# Antibody replacements against an Hpt domain-containing protein

The target is an Hpt domain-containing protein from Caproicibacterium, its residues written without a prefix: MSKLTDLLNVYGADTIPTMERFLQDEEMYLDCLLSFSKDEGFQKLEAALQEKNFSAAFDDAHMLKGVAANLGLTPLYKTICVLVEALRTHDYANCDQQLHDIKIEKVRMEKIILQ

The starting antibody Fv has heavy (H:) and light (L:) chains, each numbered sequentially: VH: DVQLQESGPSLVKPSQTLSLTCSVTGDSIRGFPWSWIRKFPGNRLEYMGYVLSPESTHYNPSLKSRISITRDTSKNQYYLDLNSVTTEDTATYYCANGVIQYWGQGTLVTVSA VL: DIVLTQSPATLSVTPGNSVSLSCRASQSISNRLHWYQQKSHESPRLLIKFVSELESGIPSRFSGSGSGTDFTLSINSVETEDFGMYFCQQSDSRNPTFGGGTKLEIK

Predicted complex (target, then binder):
């Protein structure tokens, strides 16, 4: 068990299938994770929701959901799914809280895995 | 199904820049690295490098001074630029995902005066 | 760079017979050795990952073995569609390298 896989397990990531997807290349996985943590899509999502541009917010959230799934970041993925499904069904009442939940979970992921 | 397709010129003059495009369908290129690999006459394969983001690339050390791999996520495409080519750069160029699992069909680029 | 030496360079076989192809690494690469097939006018296809794990859709007549520096691809009862080039590739370093290939041809 590597240090990375231990941290992924502590976080609650979908570790085994994810590392299989990356052919056990931990350096490549970390590069992808760092790139995701800095992804402009998080800022774009927040701006779109502030402008009440819910079509753009859906596109941004849906893209972030896909990357979180590829990286096996299950807890973060689930928070993004809540917002994506709310936007898909035009249920905008809780978007601010849903965005807040995403931001909190992203910080938790970063603190556990990226230290 | 992820599919990759190379496009670009089949003939490039020495000292010029070889520029190729890889179009990816079936998945977004965002959040995963994407590679270029070439096959020389005589069947020698050479890994060239990958792009993950504008700030995160990895290049074969033998090419590092001449290679640039970039991407455009809005077009779902990534690109190869190989500067200052010589006839020794004549090869079939393949795009491939970062773990070298899915390959494009390949495009022959001839470098000739 | 990690050098992968494949042997033989060419292997002539009658369909129905079994063959083994060798890949030797210049240093230990543990189990980070993969095999590709390339038929004429096609792109390479991943056959086996991590020495012995068959890629989805690859016939069970293909198998792999070895560790460290010495690796073998085996084809039990070669079929006509198996002729072509076979390459090994290591992923133990950030700069993947390929072997020089073995051409499998009809005898």

None of these binders has been made or assayed, so all structures and binding effects are predictions.

## Round 1. H:R30K and H:P33E

How do these CDR-H1 replacements compare with the template, the best design so far, here the starting antibody?

Result: They are predicted to destabilize the complex greatly. In the template, H:Arg30 forms a salt bridge with target Asp39 and lies against Met63 and Val67, while H:Pro33 rests on Met28 and Cys32. The variant cannot be placed reliably. Lysine keeps the charge with less reach, and glutamate brings charge to a nonpolar patch; either could be responsible.

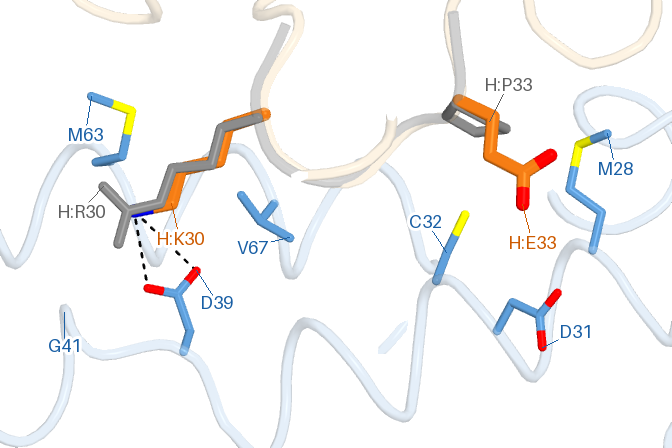
H:R30K and H:P33E near target Met28, Cys32, Asp39 and Met63, with old side chains gray, new ones orange and target residues blue. Dashes in these pictures mark polar contacts in a single prediction; only those that persist from model to model count as bonds in the text.

## Round 2. H:G31D and H:P33S

What do two small polar residues do in CDR-H1?

Result: The pair is predicted to destabilize the complex severely, leaving its geometry uncertain. H:Gly31 only grazes Cys32 and Val67, uncharged neighbors that probably suit aspartate poorly. Serine also gives up the ring that H:Pro33 sets against Met28 and Cys32.

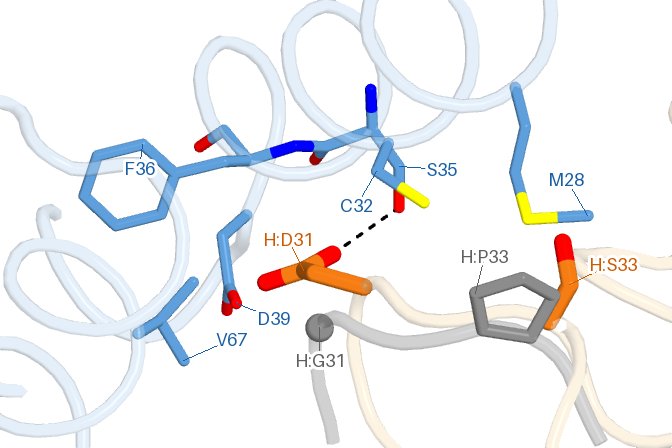
H:G31D and H:P33S with target Met28, Cys32 and Val67.

## Round 3. H:G98D and H:V99I

How does CDR-H3 respond to aspartate and isoleucine?

Result: This combination is predicted to destabilize the complex greatly, and no dependable pose emerges. The template's H:Gly98 skims Met28, and H:Val99 sits against Phe22 and Leu23. Adding a carboxylate beside this hydrophobic patch looks costly, though isoleucine may contribute too.

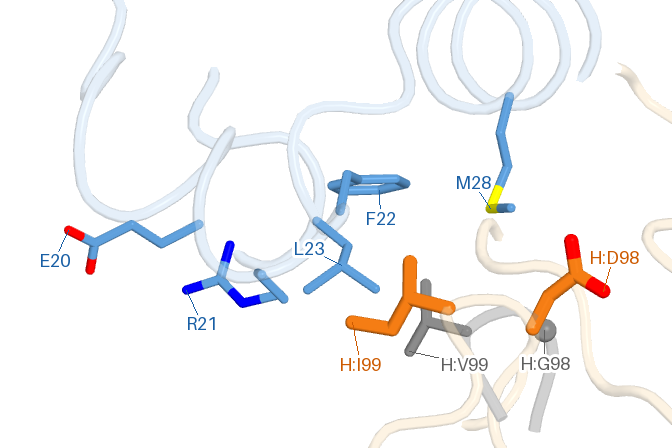
H:G98D and H:V99I with target Phe22, Leu23 and Met28.

## Round 4. H:Y50V

What follows when valine replaces a CDR-H2 tyrosine?

Result: Predicted stability is essentially unchanged, and the template stays. H:Tyr50 has only glancing contact with Met28 and Asp31, and valine keeps no steady contact. H:His58 gains a hydrogen bond to Asp31 while H:Leu52 loses Ser35, changes that may offset each other.

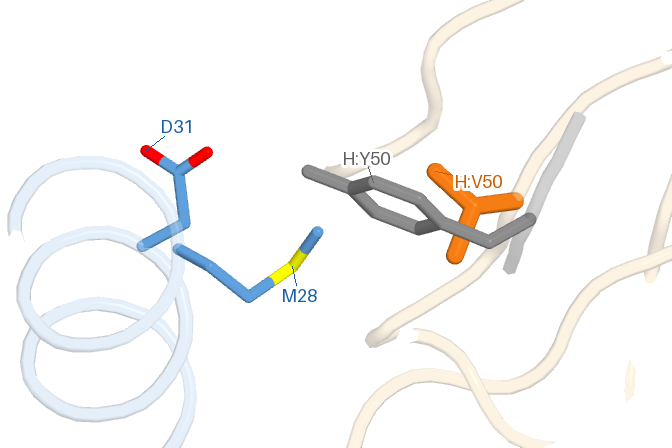
H:Y50V with target Met28 and Asp31.

## Round 5. H:P33F and H:L52Y

What is the effect of aromatic rings in CDR-H1 and CDR-H2?

Result: Together they are predicted to destabilize the complex sharply. H:Pro33 and H:Leu52 both meet Cys32 in the template, with the leucine also covering Asp31 and Ser35. Two larger rings might crowd this helical surface, but the variant's placement is too uncertain to tell.

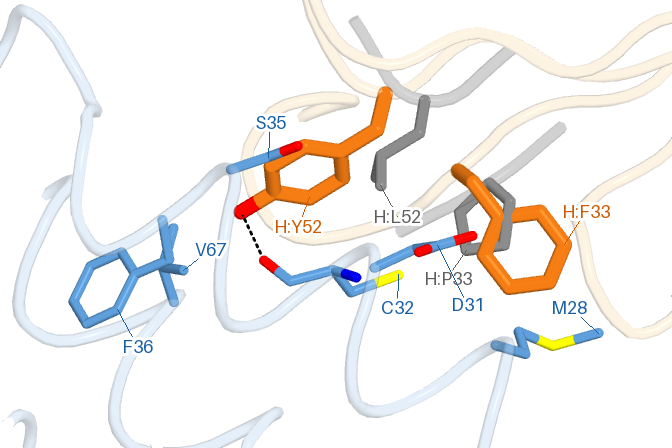
H:P33F and H:L52Y with target Met28, Asp31, Cys32 and Ser35.

## Round 6. H:P33F and H:G98L

How does the same phenylalanine fare alongside a CDR-H3 leucine?

Result: These replacements are predicted to destabilize the complex greatly, again without a trustworthy pose. H:Pro33 and H:Gly98 both border Met28. The new side chains match its nonpolar character, which suggests a problem of space or backbone shape.

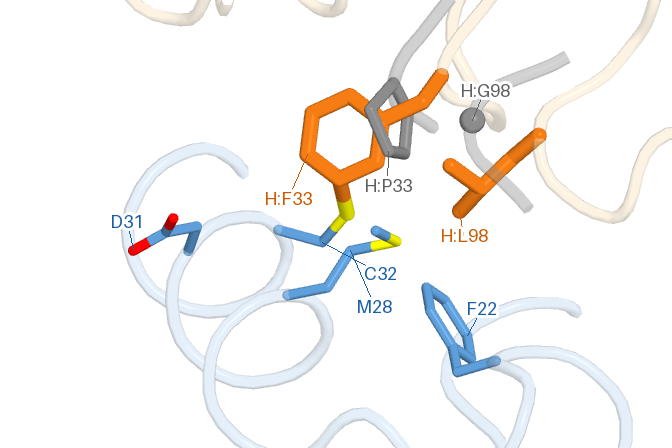
H:P33F and H:G98L with target Phe22, Met28 and Cys32.

## Round 7. H:Y50F and H:V99L

What do these two conservative replacements change?

Result: The complex is predicted to be about as stable as before, so neither is kept. H:Leu99 retains valine's contacts with Phe22 and Leu23 and adds Met28, while H:Gln101 reaches Leu23. H:Phe50 brushes Asp31 but, unlike tyrosine, not Met28. The extra contacts bring no evident net benefit.

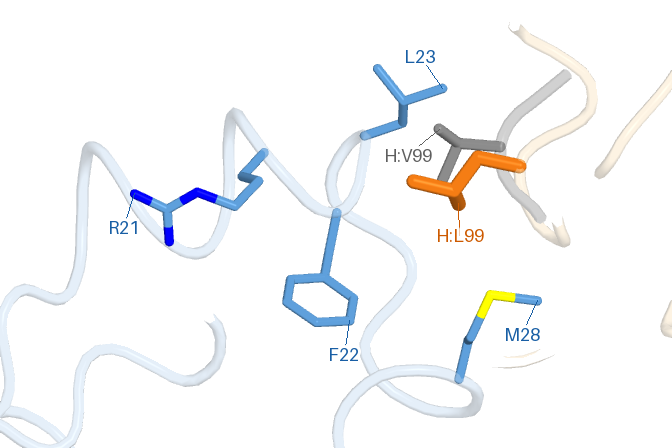
H:V99L with target Phe22, Leu23 and Met28.

## Round 8. H:L52F and L:E55L

What happens with phenylalanine in CDR-H2 and leucine in CDR-L2?

Result: The pair is predicted to stabilize the complex and becomes the template. H:Phe52 keeps leucine's contacts with Cys32 and Ser35 but leaves Asp31; a flat ring may suit these small side chains. The pose shifts: H:Arg30 gains a backbone hydrogen bond to Asn70, H:Phe32 reaches Arg21, and L:Arg94 loses its salt bridge with Glu27. Neither L:Glu55 nor L:Leu55 steadily touches the target, but an indirect contribution remains possible.

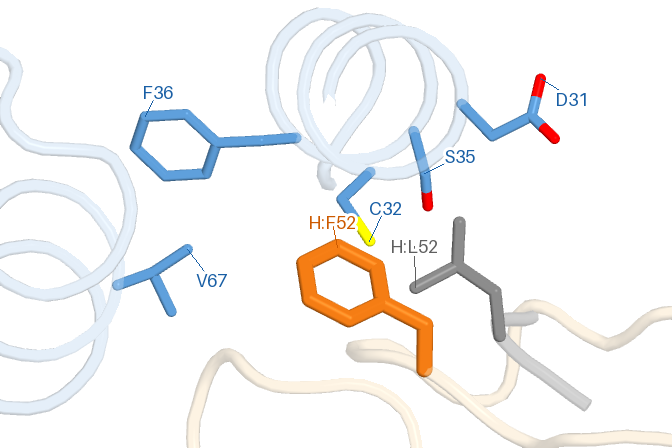
H:L52F with target Asp31, Cys32 and Ser35.

## Round 9. H:P33V and H:S56Y

How does the template respond to valine and tyrosine here?

Result: A large destabilization of the complex is predicted, with no credible pose. H:Ser56 hydrogen-bonds to Ser35 in the template, and tyrosine would carry its hydroxyl much farther out. Valine approximates the size of H:Pro33, which lies against Met28 and Cys32, but lacks its backbone constraint.

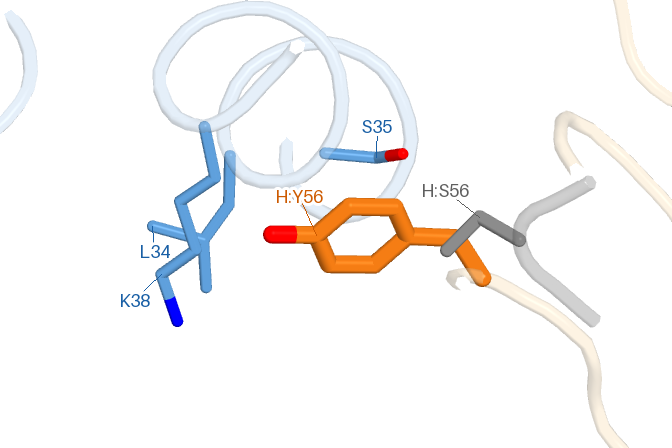
H:S56Y, overlaid on the template's pose, with target Leu34, Ser35 and Lys38.

## Round 10. L:R32K

What does exchanging one positive residue for another do in CDR-L1?

Result: Predicted stability hardly moves, and arginine stays. L:Arg32 forms a salt bridge with Glu27, whereas lysine has no persistent target contact. That bridge apparently contributes little in this template.

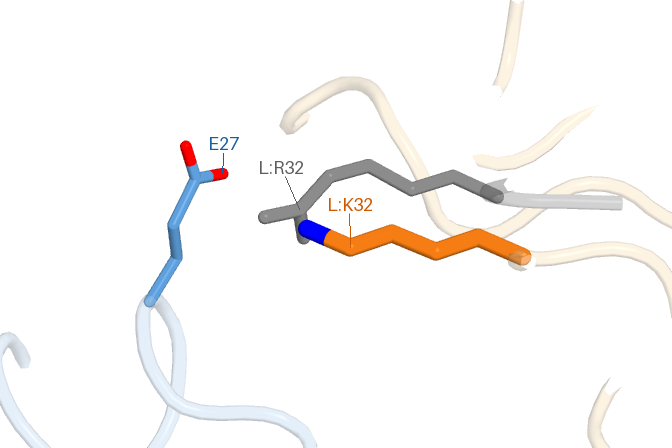
L:R32K with target Glu27.

## Round 11. H:V99I and L:L55Q

What comes of pairing isoleucine in CDR-H3 with glutamine in CDR-L2?

Result: The pair is predicted to destabilize the complex and is dropped. H:Ile99 touches Phe22 and Leu23 just as valine does, and neither L:Leu55 nor L:Gln55 holds a target contact. H:Gly31 even gains a backbone hydrogen bond to Asn70. The contacts do not explain the decline.

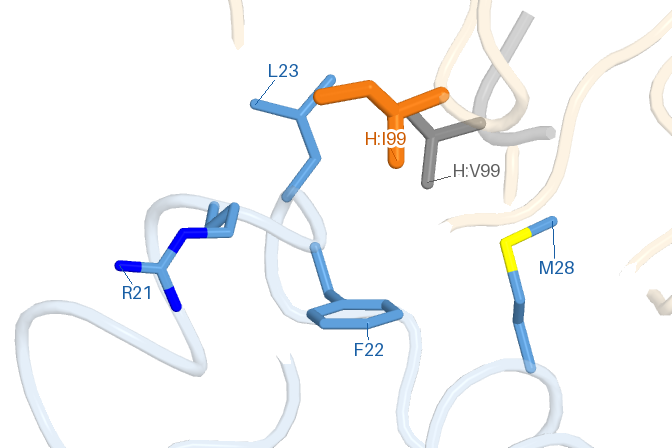
H:V99I with target Phe22 and Leu23.

## Round 12. H:G31L

What happens when a CDR-H1 glycine becomes leucine?

Result: This replacement is predicted to stabilize the complex and joins the template. Glycine merely skims Val67 and Asn70; leucine lies against Gly66 and Val67 and makes a backbone hydrogen bond to Asn70, as H:Arg30 loses its own. Leucine plausibly fills the space that target Gly66 leaves open on the helix. Elsewhere, L:Arg32 gains a hydrogen bond to the Gln24 backbone, and L:Arg94 recovers its Glu27 salt bridge.

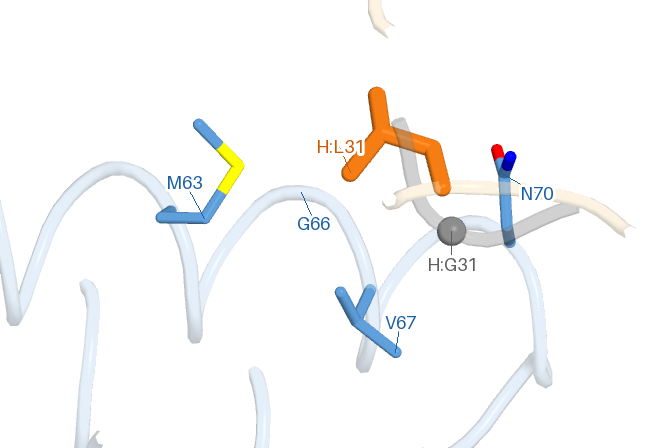
H:G31L with target Met63, Gly66, Val67 and Asn70.

## Round 13. H:S28A and H:P33Y

How do alanine and tyrosine fare in CDR-H1?

Result: They are predicted to destabilize the complex drastically, and the pose becomes unreliable. H:Ser28 only brushes Met63, whereas H:Pro33 now nestles against Phe22, Met28 and Cys32. Losing proline is the likelier cause, though the effects are not separated.

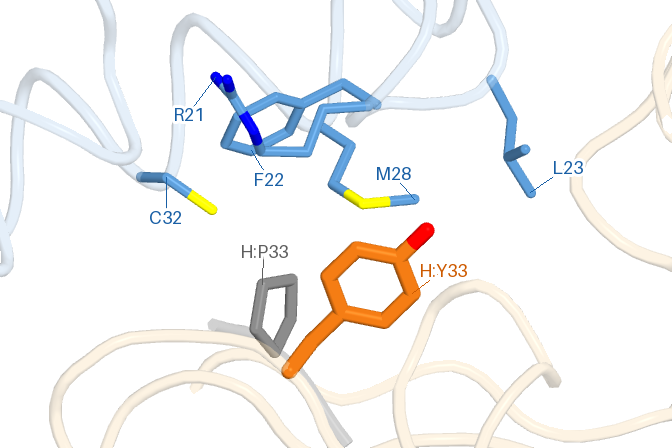
H:P33Y with target Phe22, Met28 and Cys32.

## Round 14. H:P33A and L:F50Y

What follows from shrinking one side chain and adding a hydroxyl to another?

Result: The changes are predicted to destabilize the complex greatly, leaving no well-defined arrangement. Alanine offers less surface than H:Pro33 to Phe22, Met28 and Cys32. L:Phe50 lies against the target loop at Leu23 and Gln24, where an added hydroxyl could also interfere.

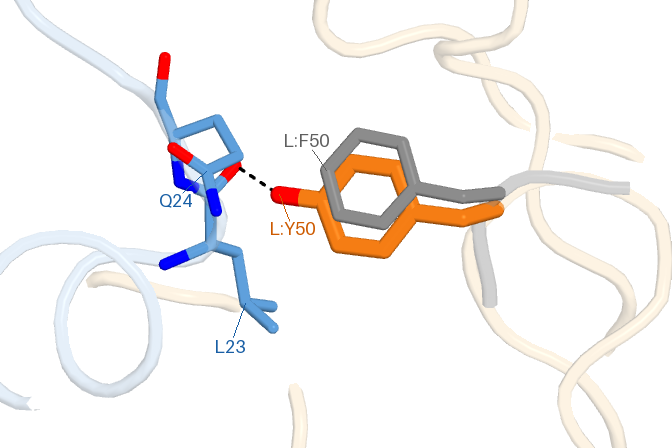
L:F50Y with target Leu23 and Gln24.

## Round 15. H:F32W and H:G98N

How do tryptophan in CDR-H1 and asparagine in CDR-H3 affect the complex?

Result: They are predicted to destabilize it greatly. H:Trp32 keeps phenylalanine's contacts with Arg21 and Phe22 and adds Asn70. H:Asn98 grazes Arg21 and Phe22 as well as glycine's neighbor Met28. H:Leu31 reaches Met63, L:His34 reaches Leu23, and L:Arg32 trades its hydrogen bond to Gln24 for packing. These mostly added contacts do not explain the outcome; strain or a buried amide might.

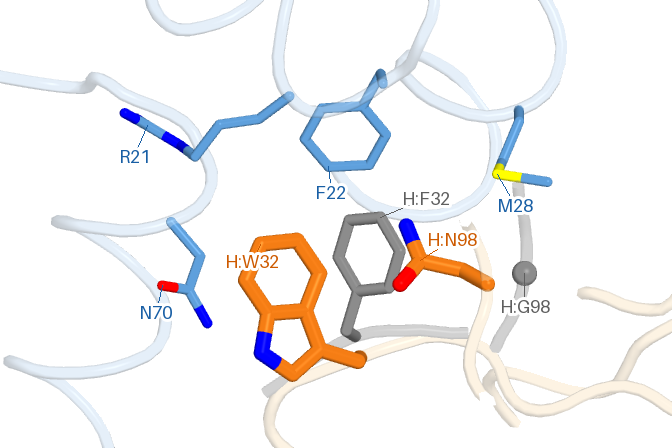
H:F32W and H:G98N with target Arg21, Phe22, Met28 and Asn70.

## Round 16. H:P33D and H:G98E

What do two acidic replacements do?

Result: The pair is predicted to destabilize the complex severely, and its placement is uncertain. H:Pro33 faces Phe22, Met28 and Cys32, with H:Gly98 at the edge of Met28. None of these target side chains can balance a negative charge, so burying carboxylates here is probably expensive.

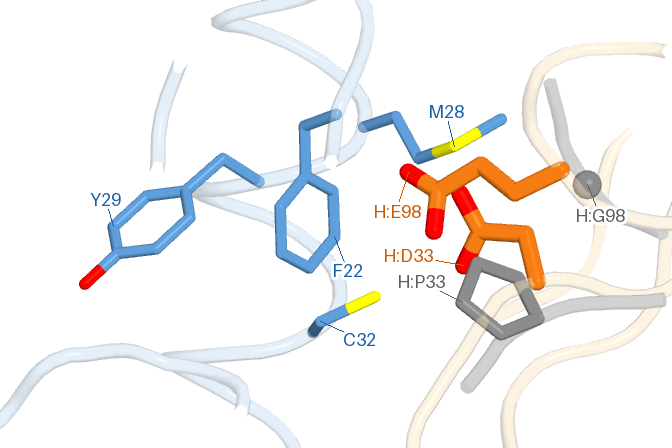
H:P33D and H:G98E, overlaid on the template's pose, with target Phe22, Met28 and Cys32.

## Round 17. H:S56K and H:V99F

What is the effect of lysine in CDR-H2 with phenylalanine in CDR-H3?

Result: This variant is predicted to destabilize the complex greatly and yields no reliable pose. H:Ser56 lightly touches Asp31, Cys32 and Ser35, and H:Val99 meets Phe22 and Leu23. Lysine could in principle pair with Asp31, but either larger side chain may exceed the available room.

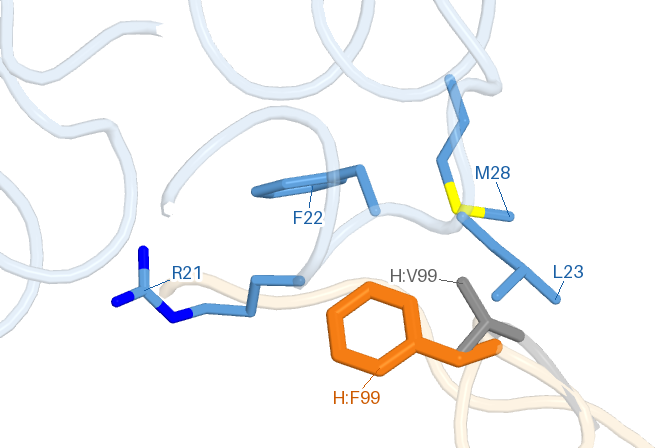
H:V99F, overlaid on the template's pose, with target Phe22, Leu23 and Met28.

## Round 18. H:I29V and L:P96S

What changes with valine in CDR-H1 and serine in CDR-L3?

Result: The pair is predicted to stabilize the complex and is kept. Neither position steadily contacts the target before or after, so an adjustment of the loops is a plausible cause. H:Leu31 exchanges Val67 for Met63. L:Arg32 gains packing against Gln24 and a salt bridge with Glu26, while L:Arg94 loses its bridge with Glu27.

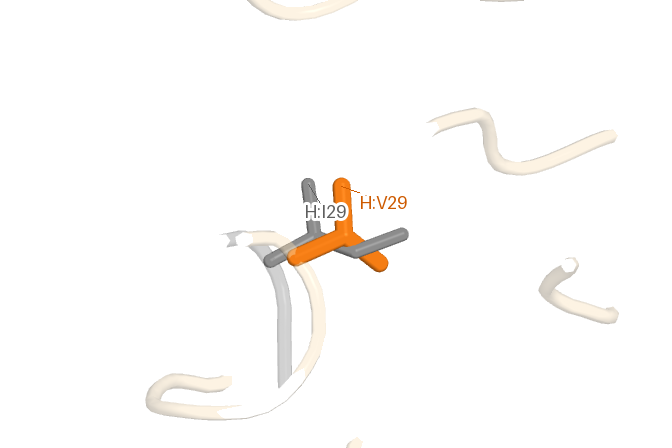
H:I29V, with no target residue close enough to draw.

## What the target wants from a binder

The best design, from round 18, carries H:I29V, H:G31L, H:L52F, L:E55L and L:P96S. It has a confidently modelled interface and is predicted to form a far more stable complex than the starting antibody.

Its sequence is: VH: DVQLQESGPSLVKPSQTLSLTCSVTGDSVRLFPWSWIRKFPGNRLEYMGYVFSPESTHYNPSLKSRISITRDTSKNQYYLDLNSVTTEDTATYYCANGVIQYWGQGTLVTVSA VL: DIVLTQSPATLSVTPGNSVSLSCRASQSISNRLHWYQQKSHESPRLLIKFVSELLSGIPSRFSGSGSGTDFTLSINSVETEDFGMYFCQQSDSRNSTFGGGTKLEIK

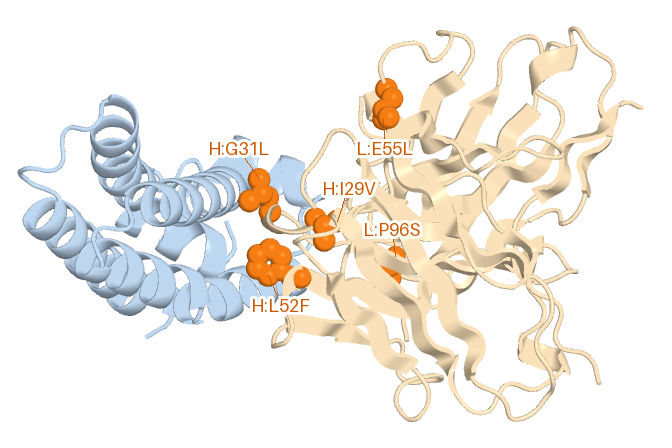
The whole final complex, with the target pale blue, the binder pale orange and side chains that differ from the start as orange spheres.

The predictions favor compact, nonpolar residues against target Phe22, Leu23, Met28 and Cys32. H:Pro33 and H:Val99 cover this patch, with H:Gly98 alongside; leucine appears tolerable at H:99. Larger hydrophobic groups suit its borders: H:Phe32 on Arg21 and Phe22, H:Phe52 on Cys32 and Ser35, and L:Phe50 on Glu20, Leu23 and Gln24. H:Leu31, against Met63 and Gly66, is the only replacement whose predicted benefit is shown in isolation.

Around this core, the modelled interface pairs arginines with target acids: H:Arg30 with Asp39, L:Arg32 with Glu26 and L:Arg94 with Asp31. Salt bridges to Glu27 appear dispensable. Hydroxyl-bearing residues supply hydrogen bonds, H:Ser53 to Ser35, H:Tyr50 and H:Ser56 to Asp31, and L:Ser91 to the Leu23 backbone, although valine at H:50 is tolerated in the starting design.

The predictions argue against replacing H:Pro33 or H:Gly98, enlarging H:Ser56, or bringing acids onto the nonpolar patch. Every such variant fares far worse, but each carries two replacements, so individual blame remains an inference. Extra contacts alone do not ensure a predicted gain, and positions that make none can still matter.